The target is a Peptidase C51 domain-containing protein from Dictyobacter.

Target sequence: MGNGAEWVGGAASNGWITSSEPNPYGPSIIVLQPYTQGASAYGHVGVVESGVSAASANANGVSVSNMNWNGGVGVISYWTFHPGAGVTFIWHP

Starting binder, the first reference: MKKLNYKEVSSEMRKRLAKLKNGKTASVELGEDEDGVYVVSIRKIVDEEGERYLVMFRVRDKKTGKFKPEVAEGEFNPELLERFLNIL

In silico complex, binder last:
Amino acid sequence: MGNGAEWVGGAASNGWITSSEPNPYGPSIIVLQPYTQGASAYGHVGVVESGVSAASANANGVSVSNMNWNGGVGVISYWTFHPGAGVTFIWHP
Amino acid sequence: MKKLNYKEVSSEMRKRLAKLKNGKTASVELGEDEDGVYVVSIRKIVDEEGERYLVMFRVRDKKTGKFKPEVAEGEFNPELLERFLNIL
């Protein structure tokens, strides 16, 4: 099922940290598999701009910077995504 | 076969983006395994709505030489792209 799952696995094999929770100490990239939490058939890639503890992420979700999600063209907007099935966070050490 | 250190990926992408023309795609390979090559691709799009970038995480199938249809993508303006590149 996971179109982006193969890429995420490849990234992990090549030295990237991949996790079901966001980076607790700094920013991370979020990857959503197709159709996960409103993602299209092409999934979604967004930016978590600062560290978020697993406890906060699980309780409150994770604020993710996106473009064209809830604003005009060329405007950064924020949407909350939750850790769970089809959600992976990526960063490097 | 060249394997970029993860610390080199953002720097290499920035070099390629600096030369990138409207409508074209810059790609950097993260690495590979027996079955695939793992790629970050960024397509530059400039039109009357502004400058934006389509970021794609893709896998090239080693057997066919073609990108697999499964991608993960996000659209970024220049400011968000900079933040993405700082993580990458």

Every structure here was modelled, and every verdict on binding is a prediction read from a modelled interface, not a laboratory measurement.

## Design 1: K3N

The first design carried K3N, and the verdict was a predicted equivalent of the reference, which stayed as it was. K3 sat in a loop near the binder's start, where it only grazed the target's N14. The asparagine did the same. The swap gave up a positive charge and some length, but with so little contact at stake, neither seemed to matter.

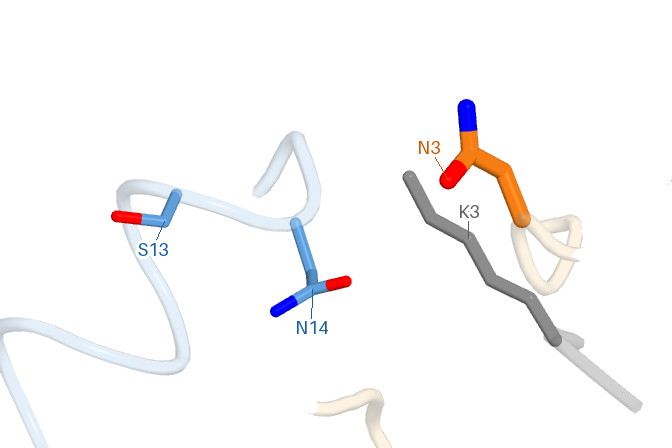
K3N in close-up near the target's S13 and N14, with the old side chain in gray, the new one orange and the target's residues blue. Each close-up shows one of several predicted models, with close polar atoms joined by dashes; the text counts only contacts that most of the models share.

## Design 2: L80Q

Next came L80Q, with a predicted affinity similar to the reference's, so leucine stayed. L80, on the binder's second helix, lay against the target's V47, S65, N66 and I76. Glutamine held on only to I76, and the neighbouring E79 lost its own contact there. That looks like a real loss of greasy surface, and the contacts don't explain why the ranking held. Glutamine's length, enough to reach I76, may have helped.

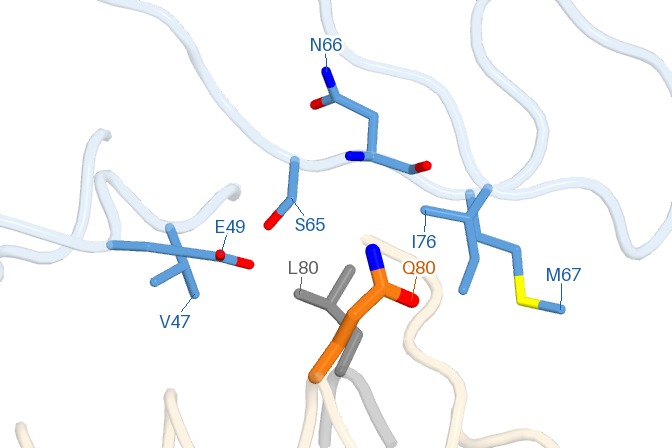
L80Q beside the target's V47, E49, S65, N66, M67 and I76.

## Design 3: E32L

This design swapped a charged residue for a greasy one, E32L, and was predicted to keep its affinity. The reference did not change. E32, on the first strand, had skimmed the target's N14. With leucine in place, the binder's backbone at that position hydrogen-bonded to N14. Any side chain could in principle allow a backbone bond, so this says little in favour of leucine itself.

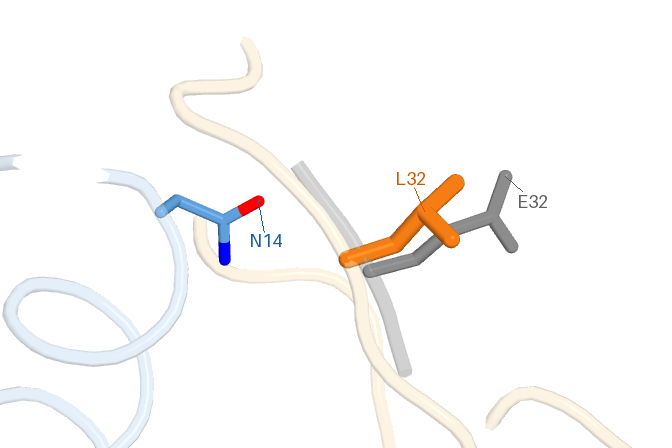
E32L next to the target's N14.

## Design 4: E75N

When E75N was modelled, the complex was essentially unaffected, and the reference stood. E75, on the fourth strand, hydrogen-bonded to the target's N68. Asparagine, shorter and uncharged, still rested against N68 but without that bond. Elsewhere, the binder's L30 picked up the target's A11. One hydrogen bond at this spot apparently counted for little in the prediction.

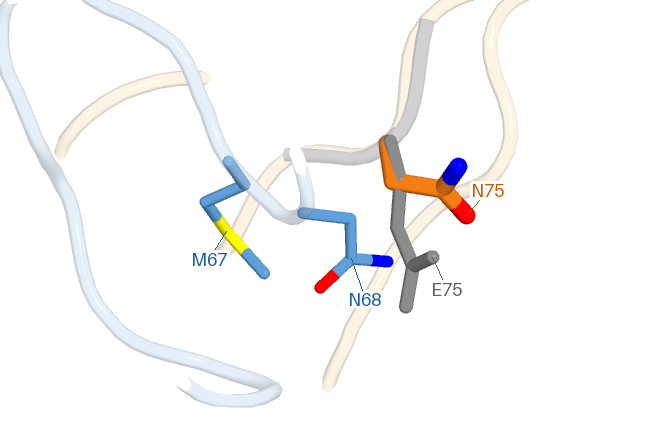
E75N facing the target's M67 and N68.

## Design 5: E75L

The same position came up again with E75L, presumably on par with the reference, which again stayed put. Here the polar contact with N68 disappeared altogether, and leucine settled against the target's M67 instead. That is a sensible trade, one greasy side chain meeting another. Taken with the asparagine result, it suggests that position 75 tolerates quite different chemistry.

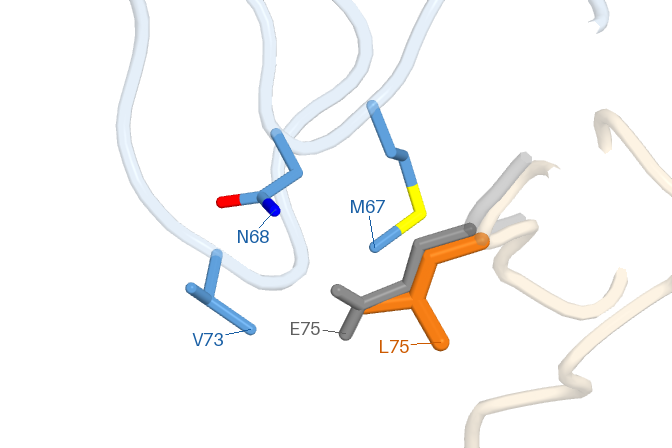
E75L with the target's M67, N68 and V73.

## Design 6: G74S

One position back along the strand, G74S gave a predicted improved binder, and it became the new reference. G74 had no side chain to offer and merely brushed the target's V45. Serine hydrogen-bonded to H44, and its side chain also bonded to the backbone of V45 while resting against that residue. The binder's E73 lost its backbone pairing with V45, and N77 let go of I76. The likely reason for the net gain is that a small polar group could now satisfy polar partners that glycine left alone.

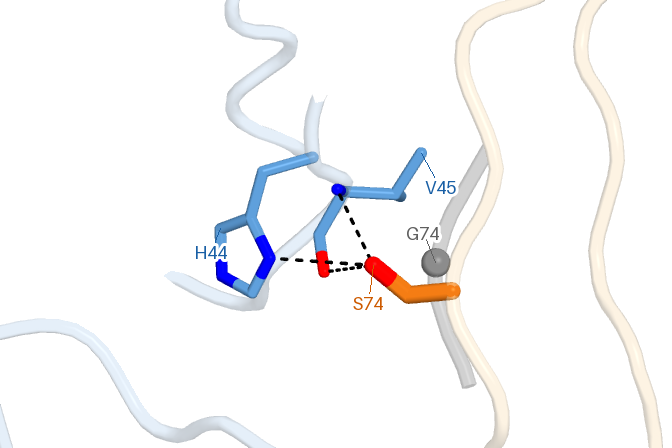
G74S at the target's H44 and V45.

## Design 7: E49N

With S74 now in the reference, E49N was expected to bind with similar affinity, and nothing was carried forward. Position 49 is in a loop of the binder, and in this reference its glutamate had no steady contact with the target. Nor did asparagine. Removing a negative charge that touches nothing would be expected to change little.

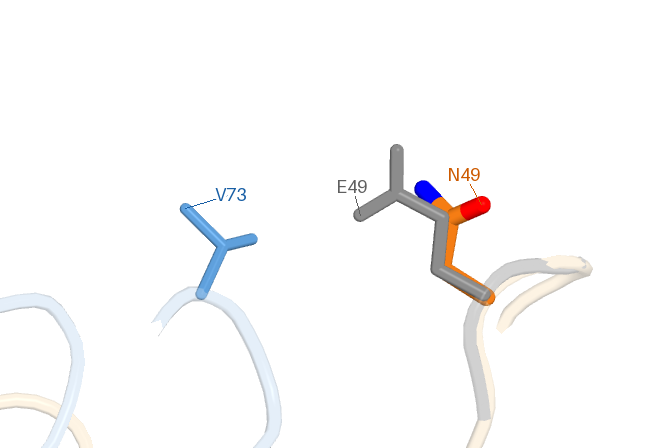
E49N near the target's V73.

## Design 8: R58Y

The R58Y design was predicted to keep its affinity, and the reference held. R58, on the third strand, touched the target through its backbone, with a hydrogen bond to W7. That bond was gone with tyrosine. Around it, the binder's L30 and Y38 gave up W7, while L4 gained a backbone bond to N14 and E32 a backbone pairing with G10. The losses and gains may have offset each other, though the contacts can't prove it.

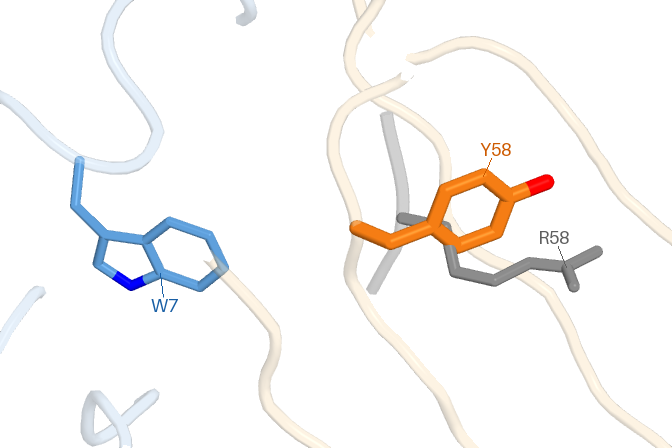
R58Y beside the target's W7.

## Design 9: L80W

Back on the second helix, L80W was modelled as destabilizing the complex, and the swap was dropped. Leucine had touched V47, S65, N66, M67 and I76. Tryptophan kept S65 and I76 and reached E49 and Y78, but lost V47, N66 and M67, and E79 again lost I76. Tryptophan is just as greasy but far bulkier, so the inference is that this pocket has limited room.

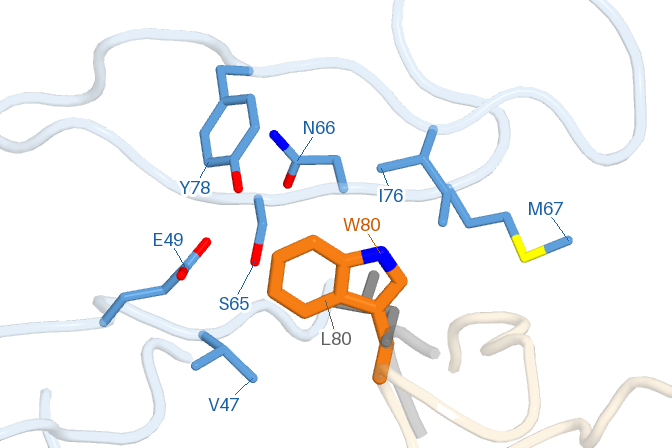
L80W with the target's V47, E49, S65, N66, M67, I76 and Y78.

## Design 10: L30G

L30G presumably left the binder on par with the reference, which stayed. This one is puzzling. L30, on the first strand, lay against the target's W7 and W16 and made a backbone hydrogen bond to W16. Glycine only skimmed N14, G15 and W16. There was some compensation, since V40 moved onto W16 and Y6 gained a backbone bond to H92, but the contacts don't fully explain the tie.

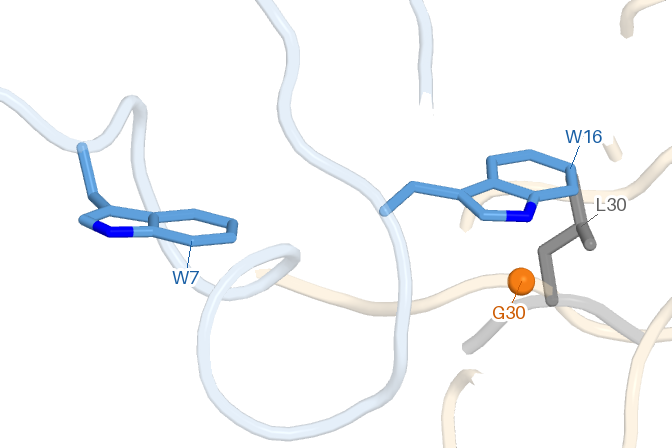
L30G between the target's W7 and W16.

## Design 11: V71K

V71K was a predicted improved binder, and lysine joined serine in the reference. Position 71 is in a loop, and neither side chain did much there: valine grazed Y42 and G43, lysine grazed W7 and Y42. Elsewhere, L4 gained a backbone bond to N14 and E32 paired with G10, while L30 and F57 came off W7. Lysine's positive charge may suit this edge of the target, but such light contacts don't settle it.

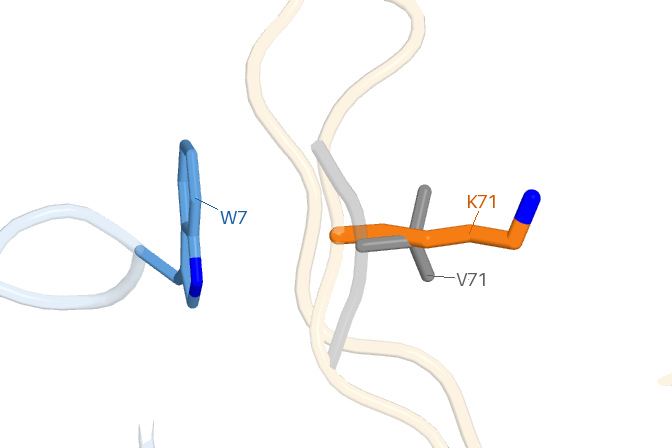
V71K near the target's W7.

## Design 12: Y38L

Against that new reference, Y38L had a similar predicted affinity and was not kept. Y38, on the second strand, covered the target's W7, V8, G9 and G10. Leucine stayed on W7 and V8, dropped the two glycines and found A11. F57 also moved onto W7. It seems the tyrosine's ring was not essential, because a smaller greasy side chain did as well.

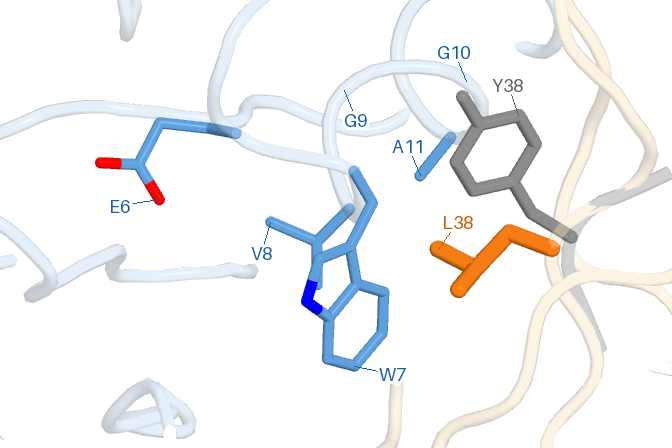
Y38L over the target's E6, W7, V8, G9, G10 and A11.

## Design 13: Y6R

The Y6R design was predicted to lose affinity, so tyrosine stayed. Y6, on the first helix, nestled among the target's G15, W16, H92 and P93. Arginine still touched W16 and H92 but lost G15 and P93, and L30 lost its backbone bond to W16. The simplest inference is that this aromatic, proline-lined corner prefers a flat aromatic ring to a long charged chain.

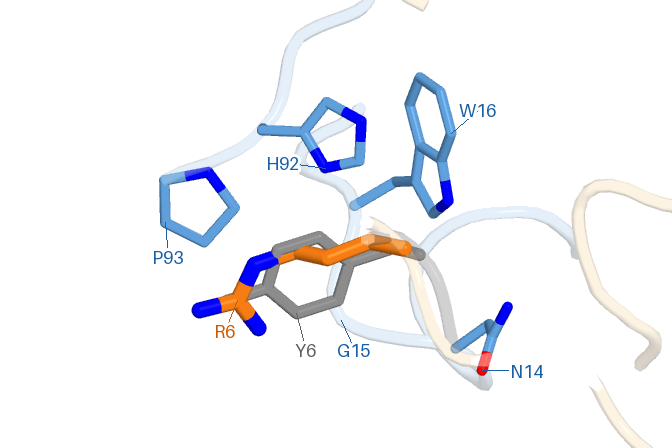
Y6R among the target's N14, G15, W16, H92 and P93.

## Design 14: K71D

Here the recently added lysine was replaced, K71D, and the complex was predicted to be destabilized. Lysine stayed. Aspartate only brushed the target's N3 and Y42, about as lightly as lysine had touched W7 and Y42. Nearby, D33 lost G10 while L30 and F57 regained W7. The direct contacts explain little, but the reversed charge is a fair suspect, since lysine had also ranked above the uncharged valine.

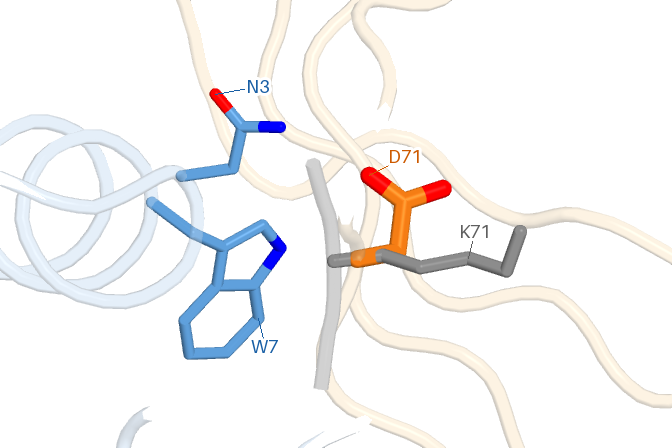
K71D near the target's N3 and W7.

## Design 15: F76L

F76L presumably made the binder inferior to the reference, and it was set aside. F76, on the fourth strand, pressed against the target's V45 and V47. Leucine lost both and merely skimmed M67. The backbone bonds from L4 to N14 and from L30 to W16 went too. Leucine is also greasy, so the missing size of the phenylalanine ring is the likelier cause.

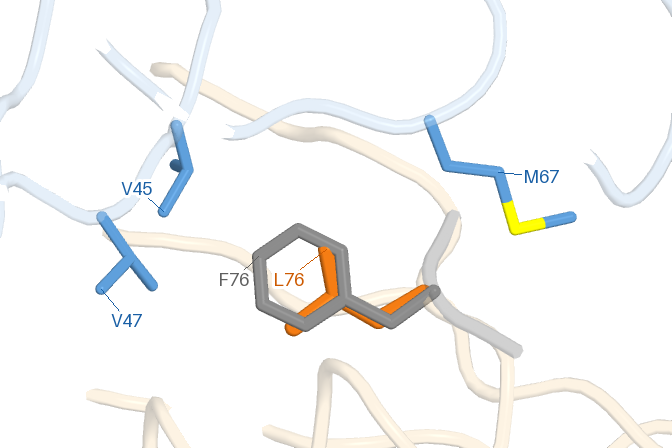
F76L against the target's V45, V47 and M67.

## Design 16: L80N

A third look at position 80, L80N, gave a predicted impaired binder, and by a large margin. The reference kept its leucine. Asparagine lost the whole greasy patch of V47, M67 and I76, along with N66, and kept only a hydrogen bond to S65. Glutamine had at least stayed on I76. Asparagine is polar and shorter still, so one polar bond probably couldn't repay the lost packing.

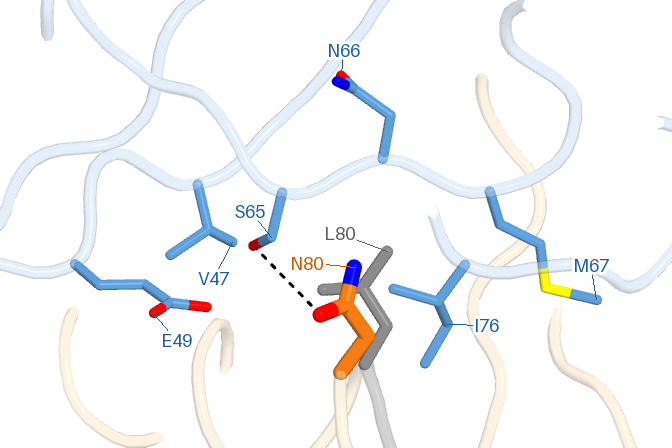
L80N with the target's V47, E49, S65, N66, M67 and I76.

## Design 17: S74G

S74G undid an earlier swap, and predicted affinity came out lower than the reference's. Serine stayed. Glycine lost the hydrogen bonds to H44 and to the backbone of V45, leaving only a light touch on V45. Backbone bonds from L4 and L30 to N14 vanished as well. This mirrors the first serine result in a different background, which strengthens the case for a small hydroxyl here.

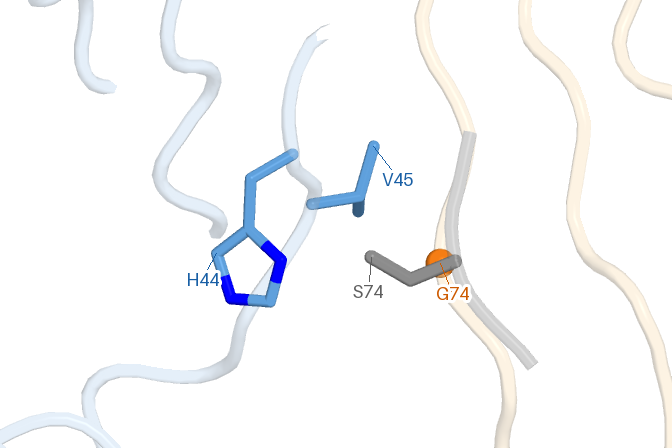
S74G at the target's H44 and V45.

## Design 18: V55D

V55D was predicted to lose affinity, and valine was retained. V55, on the third strand, only grazed the target's V45, and so did aspartate, so direct contact explains nothing. What changed lay elsewhere: L30 lost its backbone bond to W16, E32 its pairing with G10, and D33 its hold on G10. A negative charge beside a greasy valine may be unwelcome, but that is a guess.

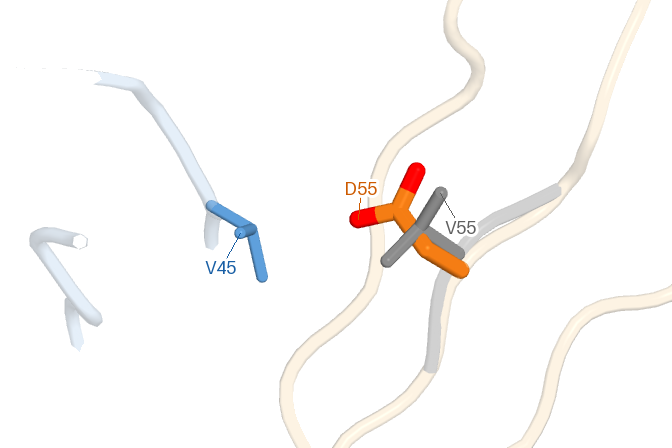
V55D close to the target's V45.

## Design 19: Y38A

When Y38A was modelled, the complex was predicted to be stabilized, and alanine entered the reference. Alanine kept only W7 and G10 of the four residues that tyrosine had covered. In exchange, D33 reached G9 and its side chain hydrogen-bonded to the backbone of G10, while F57 gained W7. The inference is that a very small side chain left room for its neighbours. Leucine, midway in size, had only matched tyrosine.

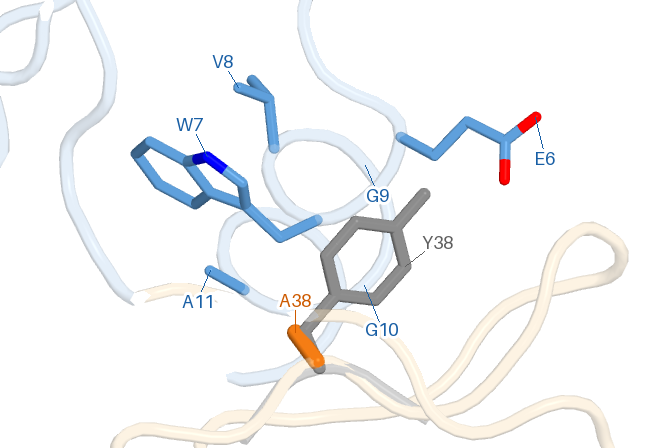
Y38A over the target's E6, W7, V8, G9, G10 and A11.

## The design that came out on top

The overall best was the last reference, carrying G74S + V71K + Y38A. It was predicted to be far better than the starting binder.

Final binder: MKKLNYKEVSSEMRKRLAKLKNGKTASVELGEDEDGVAVVSIRKIVDEEGERYLVMFRVRDKKTGKFKPEKAESEFNPELLERFLNIL

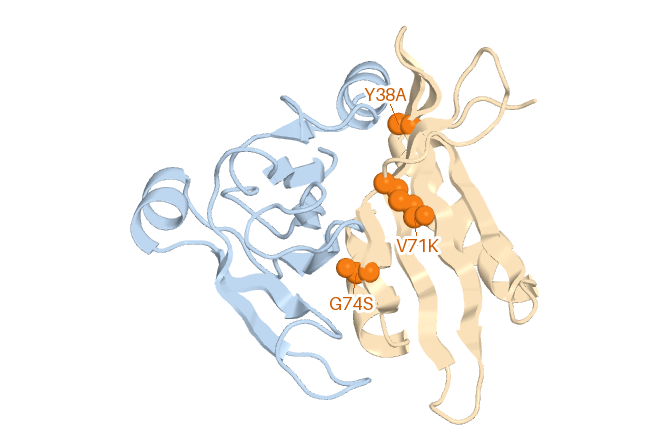
The whole final complex, with the target pale blue, the binder pale orange and the side chains that differ from the start shown as orange spheres.

## What this target wants from a binder

The predictions favor filling the target's greasy surfaces with side chains that fit. At position 80, against V47 and I76, leucine was the best choice tried: glutamine matched it in an earlier background, tryptophan was worse and asparagine far worse. At 76, against V45 and V47, phenylalanine was favored over leucine. At 6, beside W16, H92 and P93, tyrosine was favored over arginine.

They also favor a small polar residue at 74. Serine beat glycine in both directions, with bonds to H44 and V45 as the likely reason. At 38, beside W7 and the glycines, they favor alanine, small enough to let D33 and F57 in. At 71, they favor lysine over valine or aspartate, though the contacts leave the reason open.

The things to avoid, on the same evidence, are a short polar side chain or an oversized ring at 80, a negative charge at 71, and aspartate at 55. Positions 3, 32, 49, 58 and 75 tolerated the swaps tried, and so, surprisingly, did 30.

Several other binder residues appear to carry the final interface but were never swapped. F57 sits against W7, I29, V31, V45 and I90; I87 against P27, I29 and W91; and R83 and K68 form salt bridges with E49 and E6. Keeping them is a reasonable default, but their side chains remain untested even by prediction.